User: The target is phosphoribosylglycinamide formyltransferase from Bacillales: METERLITTDKGLRLLARIRTICMALPETEEKIDGFGHTSFRVQDKPYVMMGQTGDVANLHLKTDKETQSLLLAREDDAYRMTPYIGRHGWVTAVHADPDADAAVWYELTELITEAYLRTAPKRLRNSFLRS

The starting nanobody, numbered sequentially, is: QVQLVESGGGLVQAGGSLRLSCAASRRSSVILYMAWFRQAPGKEREFVAKIFFFIGLKTYGDSVKGRFTISRDKGKNTVYLQMDSLKPEDTAVYYCAALVPSFEGSEPHFEWYWGQGTQVTVSS

This is the structural model for those sequences.
Amino acid sequence: METERLITTDKGLRLLARIRTICMALPETEEKIDGFGHTSFRVQDKPYVMMGQTGDVANLHLKTDKETQSLLLAREDDAYRMTPYIGRHGWVTAVHADPDADAAVWYELTELITEAYLRTAPKRLRNSFLRS
Amino acid sequence: QVQLVESGGGLVQAGGSLRLSCAASRRSSVILYMAWFRQAPGKEREFVAKIFFFIGLKTYGDSVKGRFTISRDKGKNTVYLQMDSLKPEDTAVYYCAALVPSFEGSEPHFEWYWGQGTQVTVSS
Repeated sequence: METERLITTDKGLRLLARIRTICMALPETEEKIDGFGHTSFRVQDKPYVMMGQTGDVANLHLKTDKETQSLLLAREDDAYRMTPYIGRHGWVTAVHADPDADAAVWYELTELITEAYLRTAPKRLRNSFLRS
Repeated sequence: QVQLVESGGGLVQAGGSLRLSCAASRRSSVILYMAWFRQAPGKEREFVAKIFFFIGLKTYGDSVKGRFTISRDKGKNTVYLQMDSLKPEDTAVYYCAALVPSFEGSEPHFEWYWGQGTQVTVSS
């Protein structure tokens, strides 16, 4: 992974704002800038979504499991790639994430973000979320 | 607002099969995924299976992997749970659930909708 840094471009900030709306709707999510400059969305201080910028391109990283990762990487449209360094832990980078993407892309990303949260959250929060 | 109606439950002998259906009303609502849960008397509700509508993933609880299959009818807002190789331990009320996002209006949130449940009884 080339050095990622804080998102500063207008397009990247619009993407971040939409991702924030999804993540902050999930209970006890906190937004933090990590030690590498990534904007992270965390539950119980464990990240499930991370964003950074390489050059002028904002990147969206999503935590998955190995089975989900394999399916996403096998897609013919190349919409996901393995995240450098942490991809061995089930992370993918969503290449098609764009603030102006159509609704189907955004519902797909929302599905993956919700699953990332549920996989990362402690049992108490998973159970509470399912009852709500 | 989404209403969910389960059907297909009943009594079956161990080793047998059943197919549950869950129909969702209100076609204007976007459903992210639908899931099956079950609850036996005196036990906590247990995740059984879910299907993601857009990404196409299916996931299963450990106790049912290899025996149960979740699927959907693309044209009918309906999900199915095919239950094979049934055991007495599968006896429970089976509930259908749907996750619906709301990012319109004043507060973004996710809402769960639940059916009333269908009884599955597996005899020895």

Advisor: Every structure and effect described here comes from computational prediction rather than measurement.

User: Does mutating phenylalanine 53 to leucine and isoleucine 55 to methionine make this a better or a worse binder?

Advisor: A better one, by prediction, and it becomes the current lead. Both CDR2 positions keep their backbone hydrogen bonds to target Glu111. Met55 still rests against target Glu108 and Leu112 but leaves Leu72. These contacts don't explain the gain, and neither mutation can be credited alone.

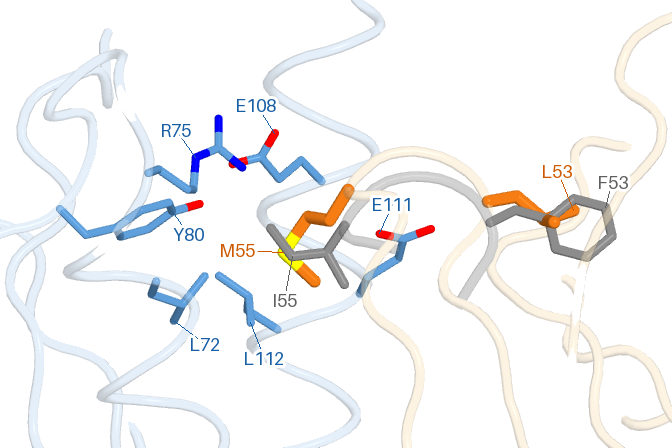
Phenylalanine 53 to leucine and isoleucine 55 to methionine near target Glu108, Glu111 and Leu112, with old side chains gray, new ones orange and target residues blue. In every panel, a dashed line is a polar contact in that particular model; the text follows the consensus of the predictions, so the two can differ.

User: Is the phenylalanine 110 to isoleucine variant a poorer binder than the current lead?

Advisor: No, it is predicted to be equivalent, so the lead stays. This CDR3 position keeps target Ala25, Leu26 and Phe129 but loses Thr110, while binder Tyr33 gains a hydrogen bond to target Glu115. A branched hydrophobic side chain apparently can replace the ring.

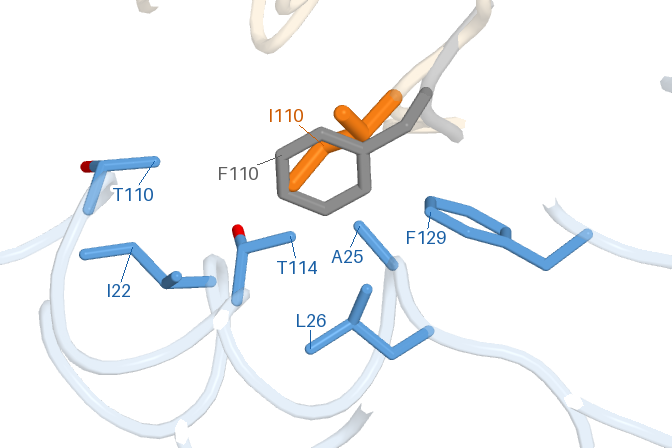
Phenylalanine 110 to isoleucine beside target Ala25, Leu26, Thr110 and Phe129.

User: True or false: the leucine 32 to alanine variant binds less tightly than the current lead.

Advisor: True, predicted binding is far weaker. Leu32 in CDR1 lies against target Tyr107, Thr110 and Glu111, and the variant cannot be placed reliably. Alanine is probably too short to reach that helix.

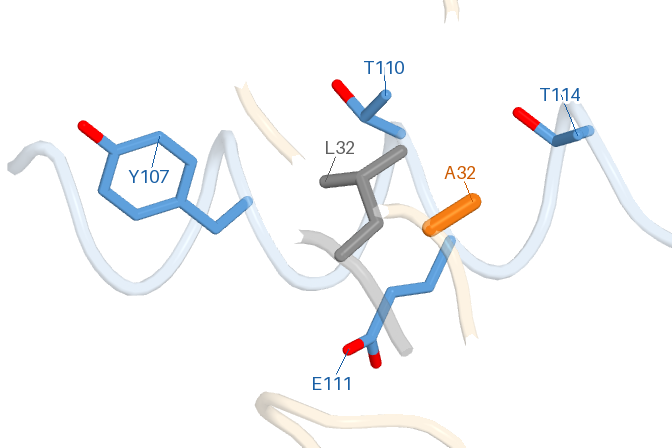
Leucine 32 to alanine beside target Tyr107, Thr110 and Glu111.

User: Does glutamate 107 to proline improve recognition of the target?

Advisor: Yes, modelled recognition improves, making this the current lead. Neither residue at this CDR3 position touches the target steadily, so contacts offer no explanation. Proline might stiffen the loop, or removing a negative charge might help.

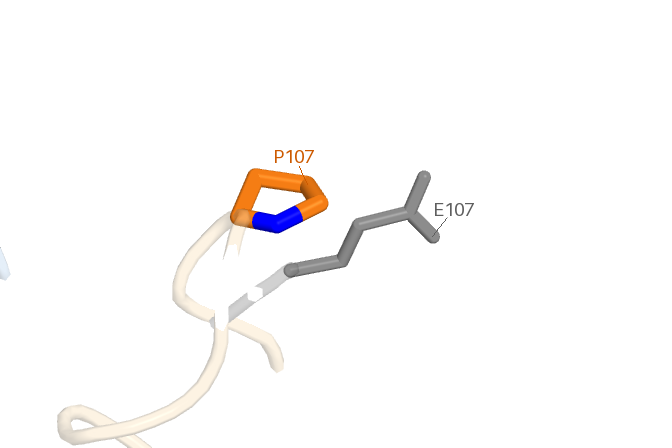
Glutamate 107 to proline, with no target residue near enough to draw.

User: Suppose we add phenylalanine 110 to glycine. Would the binder become poorer?

Advisor: Yes, far poorer in the prediction, with no dependable binding position. Glycine has no side chain to cover target Ala25, Leu26 and Phe129. Since isoleucine is tolerated, hydrophobic bulk seems to be what matters.

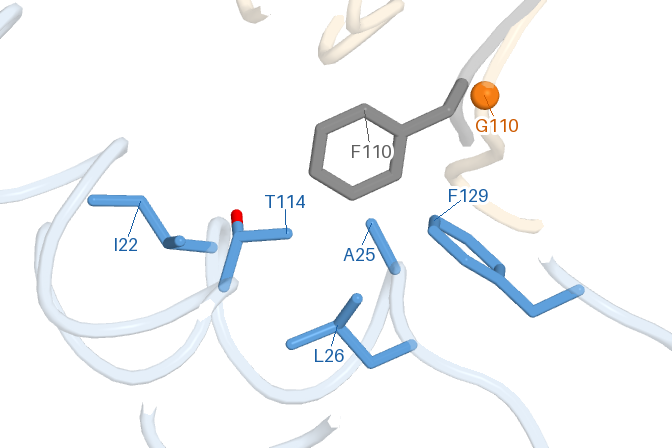
Phenylalanine 110 to glycine, overlaid on the earlier pose, near target Ala25, Leu26 and Phe129.

User: Is the binder better or worse with methionine 55 to leucine plus histidine 109 to proline?

Advisor: It is predicted to be much worse. Leu55 retains methionine's contacts and adds packing against target Glu111, while Pro109 in CDR3 loses histidine's glancing touch on target Ala25. Binder Leu53 loses its backbone hydrogen bond to target Glu111, and binder Phe103 leaves target Thr21 and Ala25 and meets Tyr107. Proline may distort CDR3, but neither mutation is isolated.

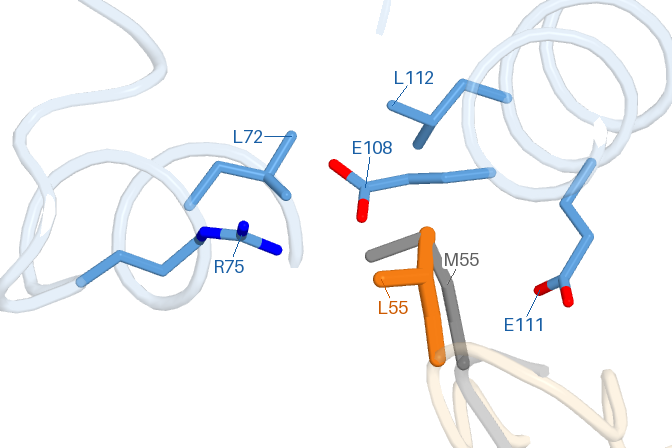
Methionine 55 to leucine beside target Glu108, Glu111 and Leu112.

User: Does mutating the nanobody's own glutamate 111 to phenylalanine give a poorer binder?

Advisor: Yes, a poorer one is predicted. This CDR3 position has no stable target contact either way, so the effect looks indirect. Binder Leu32 and Phe52 lose target Thr114, and binder Pro108 replaces Phe103 against target Ala25.

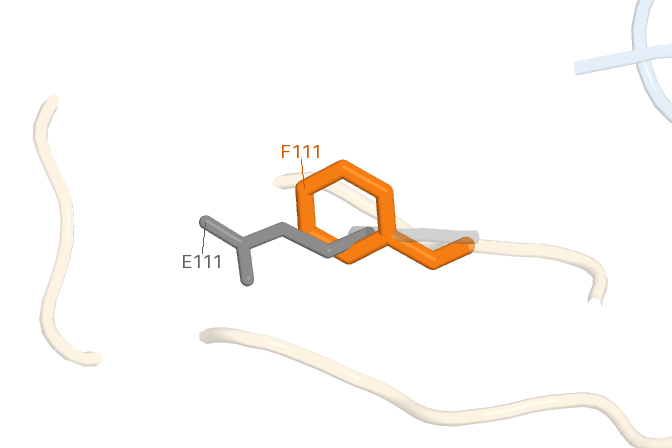
Binder glutamate 111 to phenylalanine, with no target residue near enough to draw.

User: True or false: tryptophan 112 to isoleucine loosens binding.

Advisor: False; predicted binding is tighter, and this becomes the current lead. Trp112 in CDR3 touches target Phe129, Leu130 and Ser132, hydrogen bonding to Ser132 and the Phe129 backbone. Ile112 only rests against Ser132, while binder Leu57 gains target Thr68. The local losses don't explain the improvement, though a smaller residue may let the nanobody settle better.

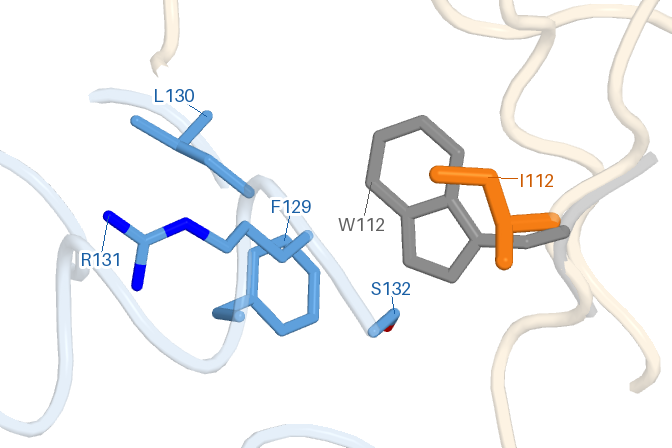
Tryptophan 112 to isoleucine beside target Phe129, Leu130 and Ser132.

User: Does histidine 109 to proline with glutamate 111 to phenylalanine improve recognition?

Advisor: No, computed recognition worsens sharply, and the pose is uncertain. The original residues offer only histidine's brush with target Ala25, so altered CDR3 shape is a plausible cause. The phenylalanine also hurts alone in the earlier lead.

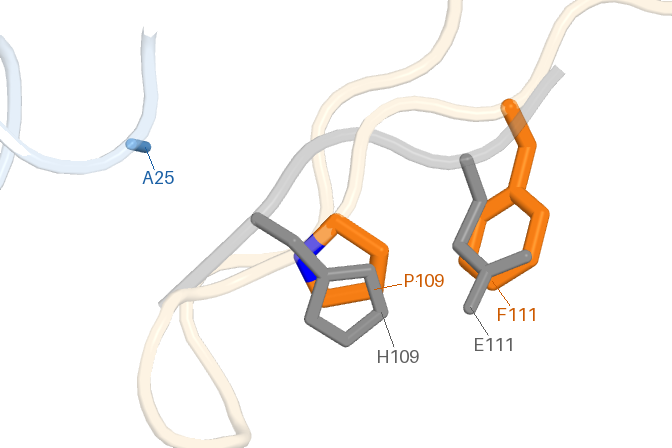
Histidine 109 to proline and glutamate 111 to phenylalanine, with target Ala25.

User: With phenylalanine 54 to lysine and histidine 109 to methionine, would the binder become poorer?

Advisor: Yes, it is expected to be far poorer, with no trustworthy pose. Phe54 in CDR2 lies across target Ala104, Tyr107, Glu108 and Glu111, whereas His109 only grazes target Ala25. Losing the ring is a plausible cause, but the two effects can't be separated.

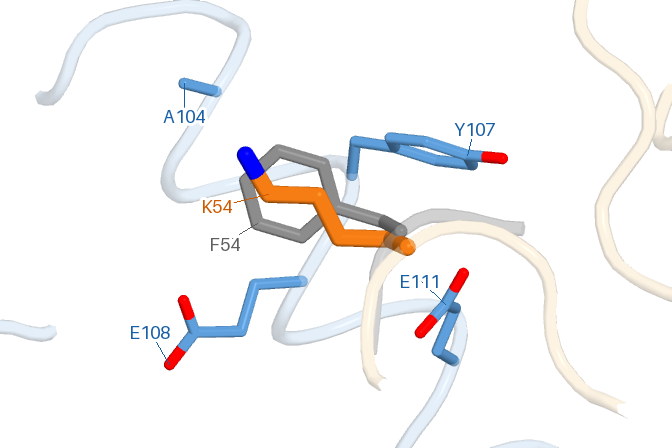
Phenylalanine 54 to lysine beside target Ala104, Tyr107, Glu108 and Glu111.

User: Now that the lead carries Ile112, does phenylalanine 110 to glycine make it better or worse?

Advisor: Far worse again, by prediction, with no reliable placement. Covering the hydrophobic patch of target Ala25, Leu26 and Phe129 appears to matter in this lead too.

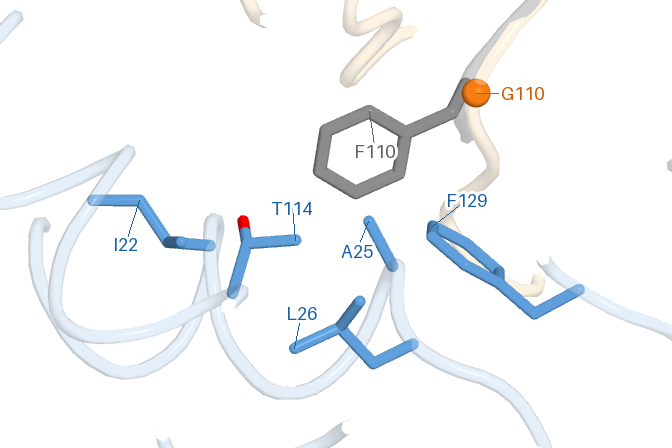
Phenylalanine 110 to glycine, overlaid on the earlier pose, near target Ala25, Leu26 and Phe129.

User: Is the leucine 32 to lysine variant a poorer binder than the current lead?

Advisor: Yes, predicted binding is far poorer and the pose unresolved. Leu32 now sits against target Thr110, Glu111 and Thr114. Despite the nearby glutamate, burying a charge is probably costly. Together with the alanine result, this suggests a need for both bulk and nonpolar character.

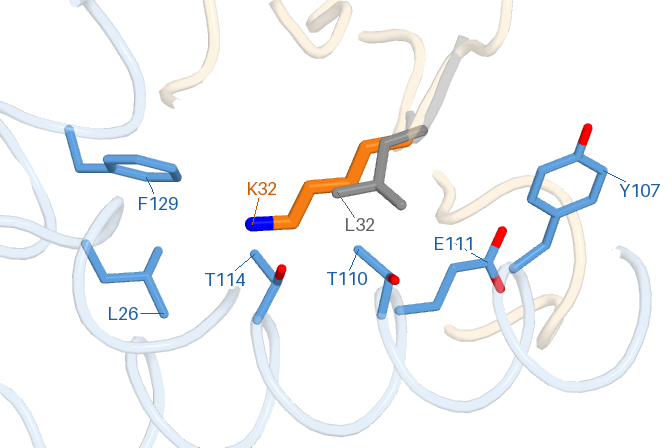
Leucine 32 to lysine, overlaid on the earlier pose, near target Thr110, Glu111 and Thr114.

User: True or false: methionine 55 to leucine plus histidine 109 to proline weakens the lead that carries Ile112.

Advisor: True, modelled binding is much weaker, this time without a credible pose. In the lead, Met55 meets target Glu108 and Glu111, and His109 skims target Ala25. Which mutation does the harm remains open.

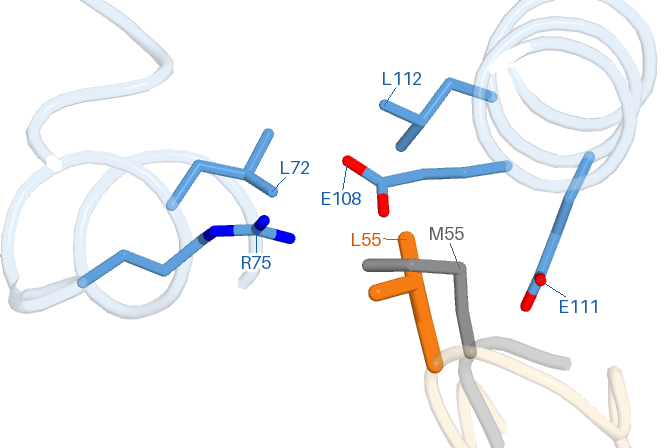
Methionine 55 to leucine near target Glu108, Glu111 and Leu112.

User: Do methionine 55 to alanine and leucine 99 to alanine improve recognition?

Advisor: No, predicted recognition falls steeply, and no clear pose emerges. The mutations trim side chains from two patches: Met55 at target Glu108 and Glu111, and CDR3's Leu99 at target Phe129. Lost packing at either or both could be responsible.

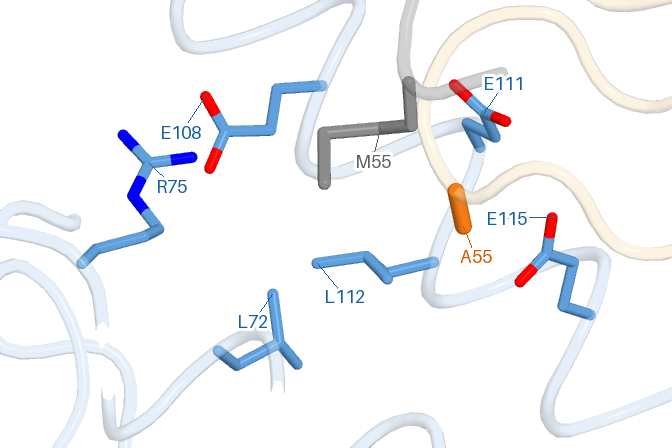
Methionine 55 to alanine near target Glu108, Glu111 and Leu112.

User: Suppose serine 29 to aspartate and histidine 109 to proline are present. Would binding suffer?

Advisor: Yes, severely in the prediction, leaving the placement uncertain. Ser29 in CDR1 has no lasting target contact and His109 hardly reaches target Ala25, so contacts explain little. Every Pro109 variant fares badly, which casts suspicion on the proline, though it never appears alone.

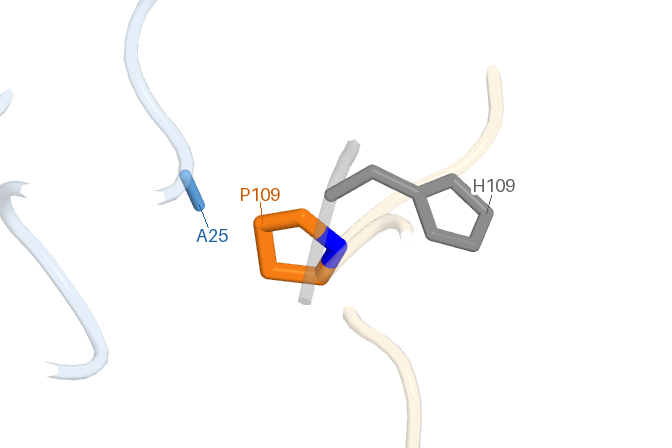
Histidine 109 to proline, overlaid on the earlier pose, near target Ala25.

User: Does phenylalanine 54 to arginine make a better or a worse binder?

Advisor: A worse one, as modelled. Arg54 forms a salt bridge with target Glu108, still touches Tyr107 and keeps the backbone hydrogen bond to Glu111, but stops packing against Ala104 and Glu111. Binder Ile31 and Leu32 also gain contacts with target Tyr107. These additions apparently don't make up for the ring's broad nonpolar face.

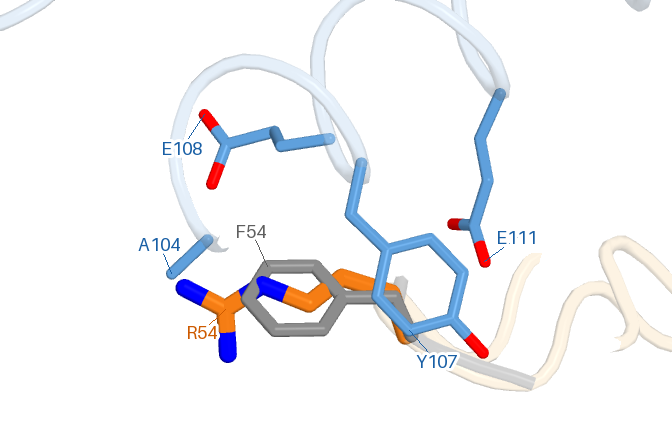
Phenylalanine 54 to arginine beside target Ala104, Tyr107, Glu108 and Glu111.

User: Is the phenylalanine 103 to aspartate variant a poorer binder?

Advisor: Yes, far poorer by prediction, with no convincing pose. Phe103 in CDR3 nestles among target Thr21, Ile22, Ala25 and Thr110. A short, charged side chain probably suits this uncharged patch badly.

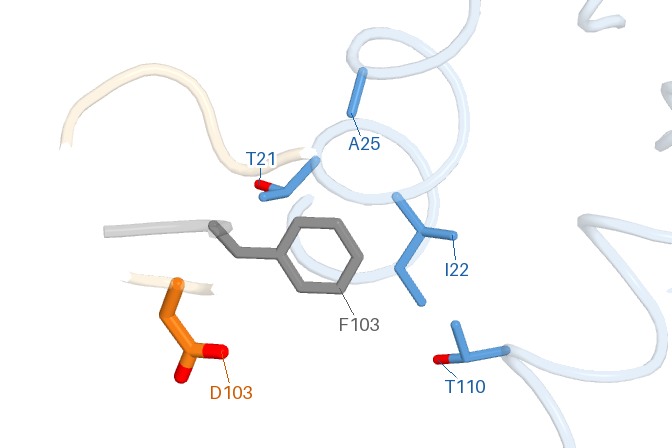
Phenylalanine 103 to aspartate beside target Thr21, Ile22, Ala25 and Thr110.

User: Which design is best overall?

Advisor: The one combining phenylalanine 53 to leucine, isoleucine 55 to methionine, glutamate 107 to proline and tryptophan 112 to isoleucine. It is predicted to bind far better than the start, with a confidently modelled interface.

Its sequence is: QVQLVESGGGLVQAGGSLRLSCAASRRSSVILYMAWFRQAPGKEREFVAKIFLFMGLKTYGDSVKGRFTISRDKGKNTVYLQMDSLKPEDTAVYYCAALVPSFEGSPPHFEIYWGQGTQVTVSS

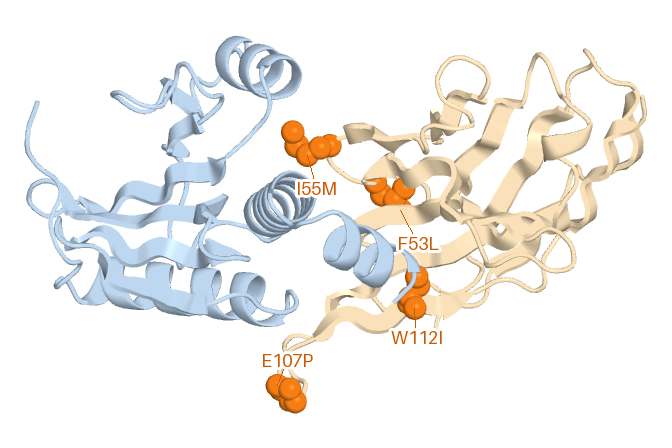
The whole final complex, with the target pale blue, the binder pale orange and the mutated side chains as orange spheres.

User: What does this target want from a binder?

Advisor: The predictions favor hydrophobic cover along the target helix running through Tyr107 and Glu111, supplied by binder Leu32, Phe52, Phe54 and Met55. The backbone of binder residues 53 to 55 hydrogen bonds to target Glu111, and binder Lys50 pairs with target Glu115.

They also favor bulky nonpolar CDR3 residues: phenylalanine at 103 against target Ile22 and Ala25, and phenylalanine or isoleucine at 110 against target Ala25, Leu26 and Phe129. Binder Leu99 and the framework's Phe37, Phe47 and Trp114 cover target Phe129 to Arg131. Proline at binder position 107 and isoleucine at 112 are preferred despite little direct contact.

They disfavor tiny residues at binder positions 32 and 110, the charges tried at 32, 54 and 103, phenylalanine at 111, trimming 55 and 99 together and, less certainly, proline at 109.